# Reading the interface between a minibinder and an HxlR-type protein

The starting design was a helical minibinder of 75 residues that lay with its second and third helices against a bacterial HTH hxlR-type domain-containing protein.

Target sequence: MRKQVVAATQVCPVEVAVAVLGGAWKLTVVKQLLGGRRRFGELGRLVGPVNPRVLTRQLRELEADGIVERTVYAEVPPRVEYSLTPLGSTLEPAVRWLDEWGAGYSREVSDEPG

Starting binder sequence: SDDEDEEEAGMSPVDKLDNVRTKMLKYLLTIYQEEKENGDPSAAKKAAKKPMKKLMKRDKKLMKKVKAEAAAAAQ

Binder helix 2 supplied most of the interface. It ran from target V54 and R57, past the target loop spanning G22 to W25, and onto a largely hydrophobic helical surface that included target V18, L21, W97 and L98. Binder helix 3 reached target Y105, W25 and P49. Nothing was measured at the bench, so all structures and effects on binding described here are a model's predictions.

## Helix 2 and the contacts beside it

The first variant changed R to F at position 21 of the binder, where the arginine had rested against target A24 and hydrogen-bonded to its backbone. The result was a large predicted loss, and the starting design remained the running best. The variant could not be placed reliably on the target. A phenyl ring cannot donate a hydrogen bond, which may have left the loop backbone without its partner.

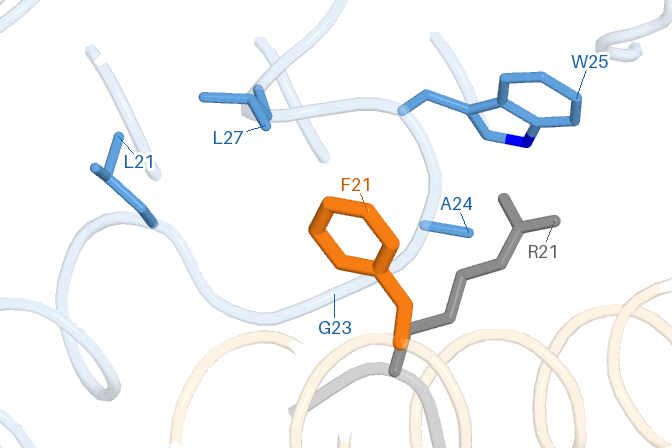
R to F at binder position 21, with the old side chain in gray, the new one in orange, and target L21, G23, A24, W25 and L27 in blue. Dashes in these pictures mark polar contacts in a single prediction; the discussion ignores those that don't recur across predictions.

Next came L to M at position 29 together with Y to V at position 32. Binder L29 had touched target A17, while Y32 had lain against target A94 and W97. The pair was expected to reduce affinity sharply and was dropped. No dependable pose emerged. Valine offers much less surface than tyrosine, and methionine is more flexible than leucine, so either edit could have loosened the fit.

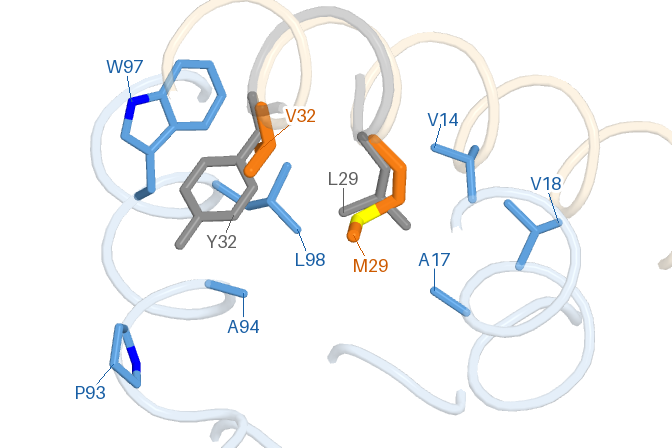
L to M at position 29 and Y to V at position 32, near target A17, A94, W97 and L98.

On helix 3, K to M at position 67 replaced a lysine that leaned on target P49. Predicted affinity was essentially unchanged, and the lysine stayed. Methionine met the same proline, suggesting that this contact used the nonpolar length of the side chain more than its charge.

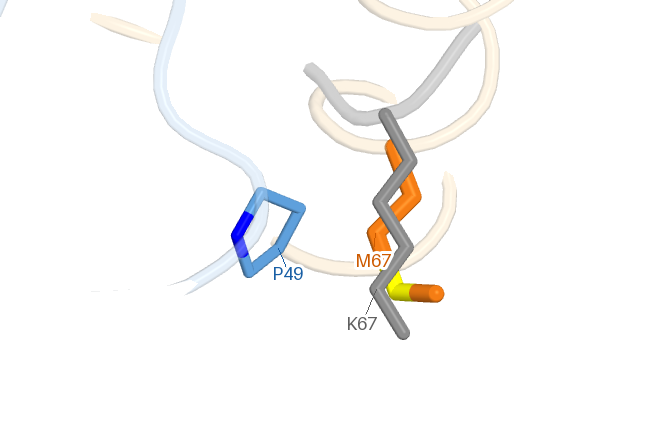
K to M at position 67, beside target P49.

Back on helix 2, I to P at position 31 altered a residue in contact with target W97. This brought a predicted loss and was not kept. The model found no convincing arrangement for the complex. Proline lacks the backbone NH that a helix uses for hydrogen bonding, so it plausibly distorted the helix as well as changing the contact.

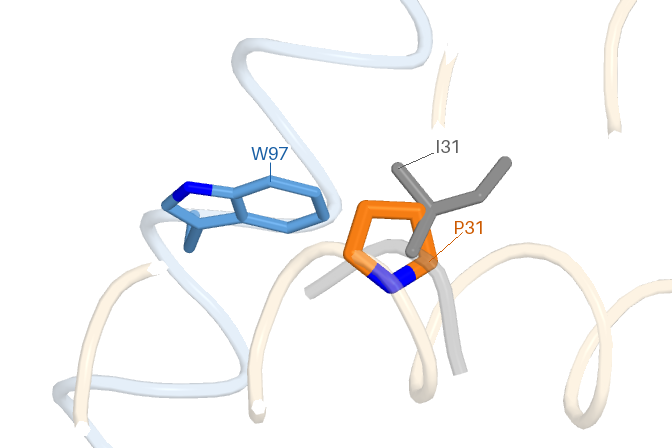
I to P at position 31, beside target W97.

## The target's loops and their surroundings

The edit A to V at position 70 lay near the end of helix 3, where alanine only grazed target P49, V50 and N51. It was expected to enhance affinity, and this variant became the running best, carrying V70 forward. Valine settled against target P49 and V50. Its extra methyl groups probably filled space beside these nonpolar loop residues that alanine had left open.

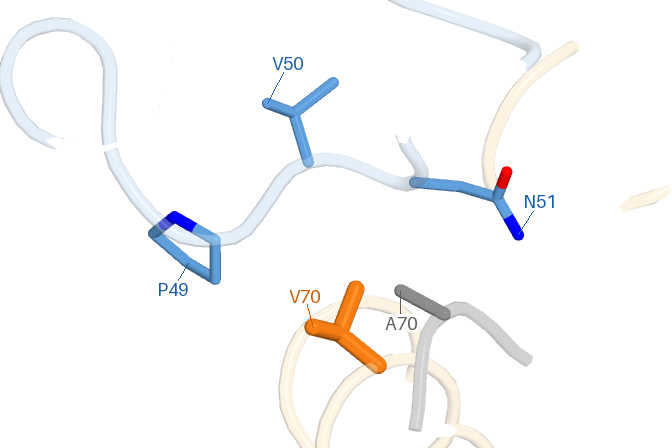
A to V at position 70, with target P49, V50 and N51.

Another variant combined R to Y at position 21 with L to F at position 25. The arginine had bonded to the backbone of target A24, and the leucine had nestled against target L21. A large predicted loss followed, so neither edit was retained. With no trustworthy pose, the cause remained uncertain, although two rigid rings a helical turn apart may have crowded the target loop.

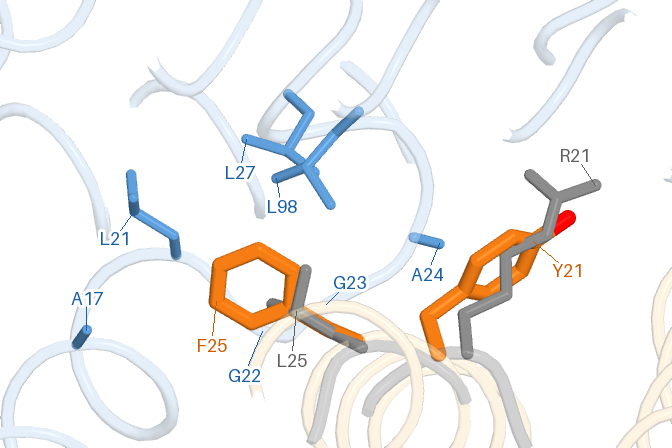
R to Y at position 21 and L to F at position 25, around target L21, G22, G23 and A24.

The edit D to W at position 18 replaced an aspartate that, in the running best, touched target G23, hydrogen-bonded to target Q58 and the A24 backbone, and formed a salt bridge with target R57. The change was expected to reduce affinity greatly and was discarded. Tryptophan retained only the G23 contact. Elsewhere, binder L25 reached target L27, but binder L29 and M63 parted from target L98 and P49, respectively. Such scattered changes suggest that the bulky ring shifted how the binder sat.

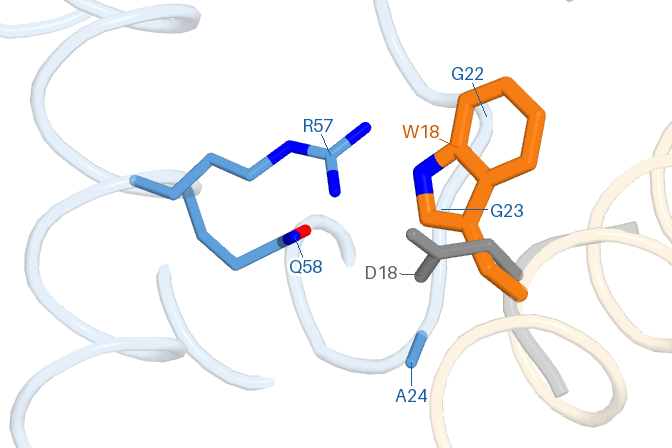
D to W at position 18, among target G23, A24, R57 and Q58.

The following variant paired L to K at position 25 with T to Y at position 30. Leucine had contacted target L21, whereas threonine had only brushed target V14. The predicted loss was large, leaving the running best in place. The binder had no reliable placement. Burying a lysine's charge against a hydrophobic surface is a likely cost, though the tyrosine's effect could not be separated out.

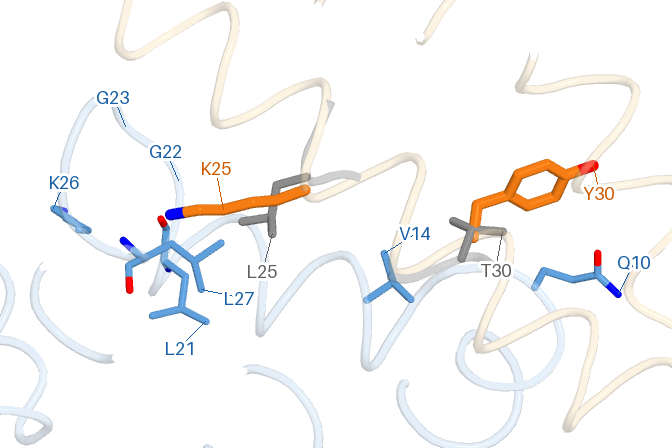
L to K at position 25 and T to Y at position 30, laid onto the earlier design's pose near target V14, L21 and L27.

## The target's helical face and its edges

K to A at position 26 arrived with V to M at position 70. The lysine had formed a salt bridge with target E15 and lain along target V18, and the valine had met target P49 and V50. Together the edits gave a predicted loss and were set aside. Alanine kept the V18 contact without the salt bridge, methionine added target N51 to the valine's partners, and binder D15 gained a salt bridge with target R57. New contacts thus did not guarantee a gain, and this variant alone could not show which edit was responsible.

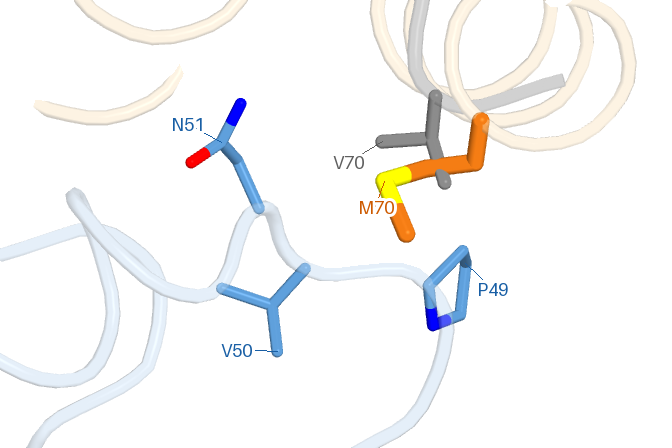
V to M at position 70, with target P49, V50 and N51.

On its own, L to A at position 29 shortened a side chain that sat against target A17 and L98. This was expected to reduce affinity, so leucine was retained. Alanine made only a glancing contact with target V14. The leucine had spanned two target helices, and removing most of it probably left a hydrophobic gap.

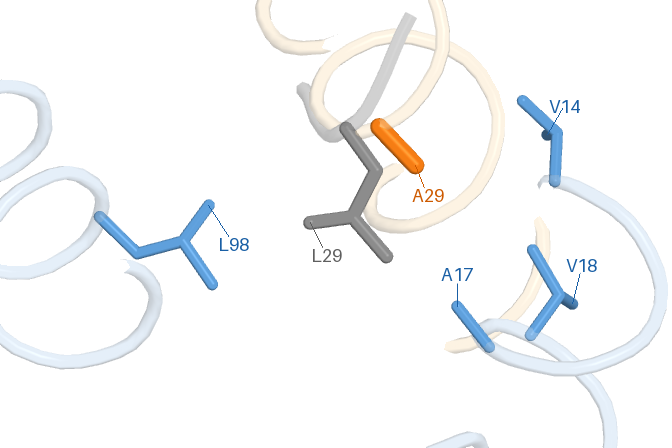
L to A at position 29, among target V14, A17, V18 and L98.

The next variant joined L to H at position 28 with Q to S at position 33. Leucine had rested on target L98 and W101, and glutamine on target V14. A large predicted loss ruled the pair out. Histidine kept the leucine's neighbours, while serine scarcely reached V14. Binder I31 and E35 gained packing against target W101 and W97, respectively, and binder M52 moved from target W101 to Y105. A polar ring in nonpolar surroundings may have been costly, as may the shorter reach at position 33.

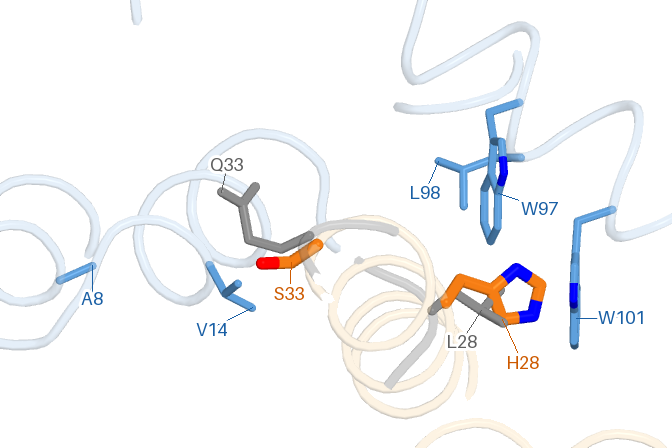
L to H at position 28 and Q to S at position 33, near target V14, W97, L98 and W101.

R to M at position 21 was combined with T to L at position 30. Arginine had held the backbone of target A24, and threonine had lain at the fringe of target V14. These edits were expected to reduce affinity substantially and were not carried forward. Methionine touched target G23 and A24 without a hydrogen bond, and leucine made fuller contact with V14. Binder M52 gained target Y105, while binder M63 lost target P49. As with phenylalanine at position 21, nonpolar contact seemed a poor substitute for arginine's hydrogen bond, although the leucine may also have contributed.

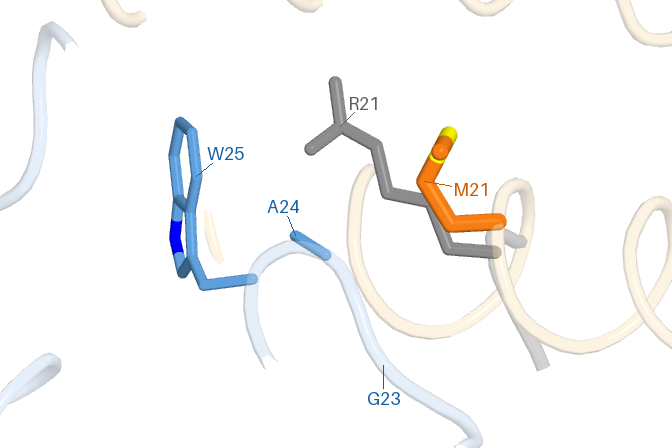
R to M at position 21, beside target G23, A24 and W25.

K to A at position 26 then returned, this time with K to H at position 53. These lysines had formed salt bridges with target E15 and E112, respectively. Predicted affinity stayed about level, and the running best kept both lysines. Alanine still touched target V18, and histidine only skimmed target Y105 and S110. Both bridges had gone at little apparent cost, perhaps because water competes well for such charges. By inference, methionine at position 70 was the likelier source of the loss when it accompanied this same alanine.

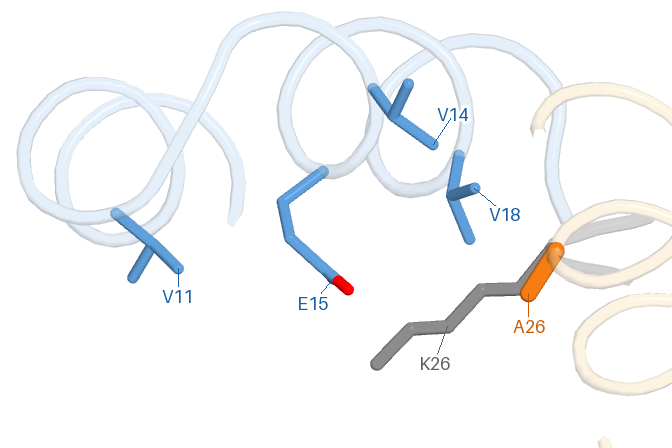
K to A at position 26, with target V11, V14, E15 and V18.

## Along the length of helix 2

The edit E to T at position 37 fell late in helix 2, where glutamate had no persistent partner on the target. It produced no appreciable change in predicted affinity and was not adopted. Threonine found no lasting contact either, consistent with a position outside the interface.

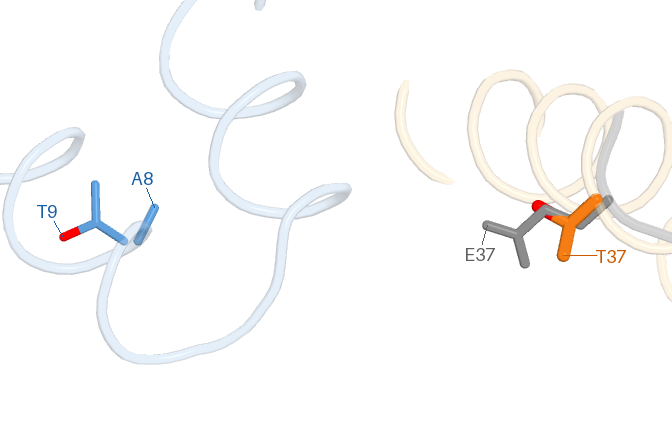
E to T at position 37, with target A8 and T9.

Toward the other end of the helix, L to I at position 17 reshaped a side chain lying against target A24. The outcome was a predicted loss, and leucine stayed. Isoleucine still met A24, but binder M63 lost its contact with target P49. Isoleucine branches closer to the backbone, which may have disturbed the packing, though the contacts did not clearly explain the result.

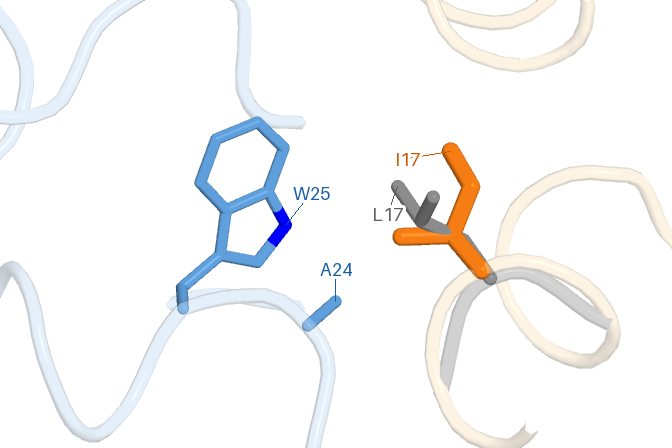
L to I at position 17, beside target A24 and W25.

D to S at position 18 was tried with L to G at position 28. Aspartate had touched target G23 and made polar bonds to target A24, R57 and Q58, while leucine had contacted target L98 and W101. The combination was expected to enhance affinity and became the running best, with both edits joining V70. Serine kept only the G23 contact, and glycine made marginal contact with target W97, L98 and W101. Meanwhile binder I31, M52 and M56 gained contacts with target W101, Y105 and S106, respectively.

Smaller residues may have let the helices settle more closely, but neither edit could be credited alone. Serine gave up the same polar bonds as tryptophan had at position 18, which makes bulk the more plausible explanation for that earlier loss.

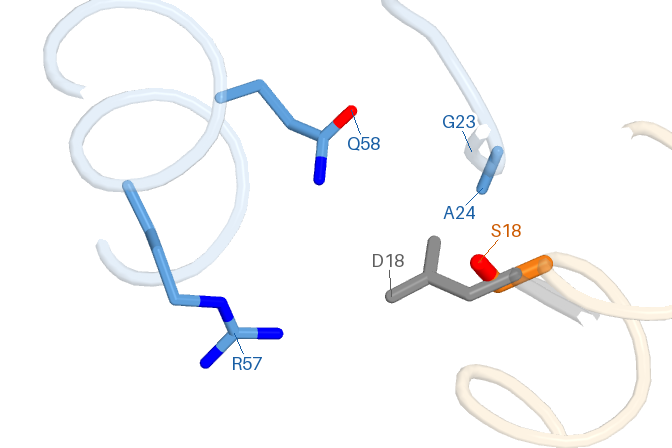
D to S at position 18, among target G23, A24, R57 and Q58.

The edit L to R at position 25 replaced the leucine that adjoined target L21. It gave a large predicted loss and was rejected. The model could not settle on a credible complex. As with lysine at this position, the likely difficulty was fitting a long, charged side chain into a snug nonpolar site.

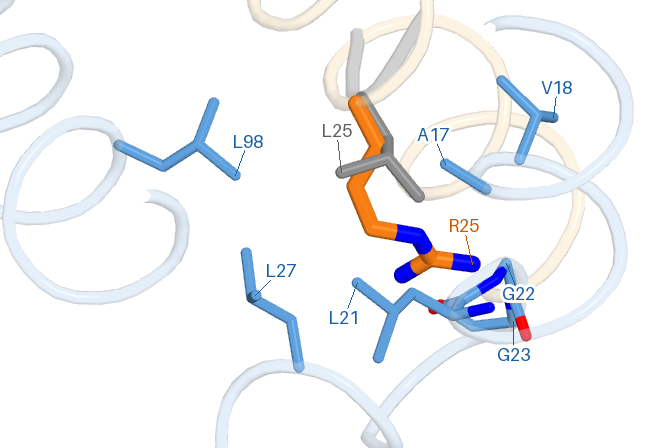
L to R at position 25, laid onto the earlier design's pose near target V18, L21, L27 and L98.

## The whole interface

The best design overall carried D to S at position 18, L to G at position 28 and A to V at position 70. It showed a large predicted gain over the starting design, and its interface was modelled with confidence.

Final binder sequence: SDDEDEEEAGMSPVDKLSNVRTKMLKYGLTIYQEEKENGDPSAAKKAAKKPMKKLMKRDKKLMKKVKAEVAAAAQ

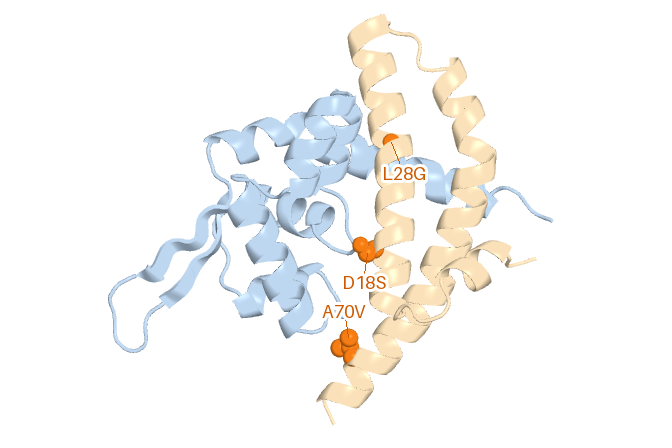
The whole final complex, with the target in pale blue, the binder in pale orange and the side chains that differ from the start as orange spheres.

Against this target, the predictions favored a helix that hydrogen-bonded to the glycine-containing loop and laid well-fitted hydrophobic side chains across the neighbouring helices. At the loop, that meant binder R21 and T22 engaging the backbone of target A24 and G23, with leucine preferred to isoleucine at position 17. On the helical face, it meant leucines at binder positions 25 and 29, with I31 and Y32 against target W97, although the tyrosine was never edited alone. On helix 3, valine at position 70 suited target P49 and V50, and binder M52 and M56 covered the area around target Y105. Small residues at binder positions 18 and 28 were favored as a pair.

The predictions disfavored replacing binder R21, or placing tryptophan at position 18, positive charge at 25, alanine at 29 or proline at 31. The charges at binder positions 26, 37, 53 and 67 appeared to matter little, so predicted affinity seemed to depend more on close fit and backbone hydrogen bonding than on salt bridges.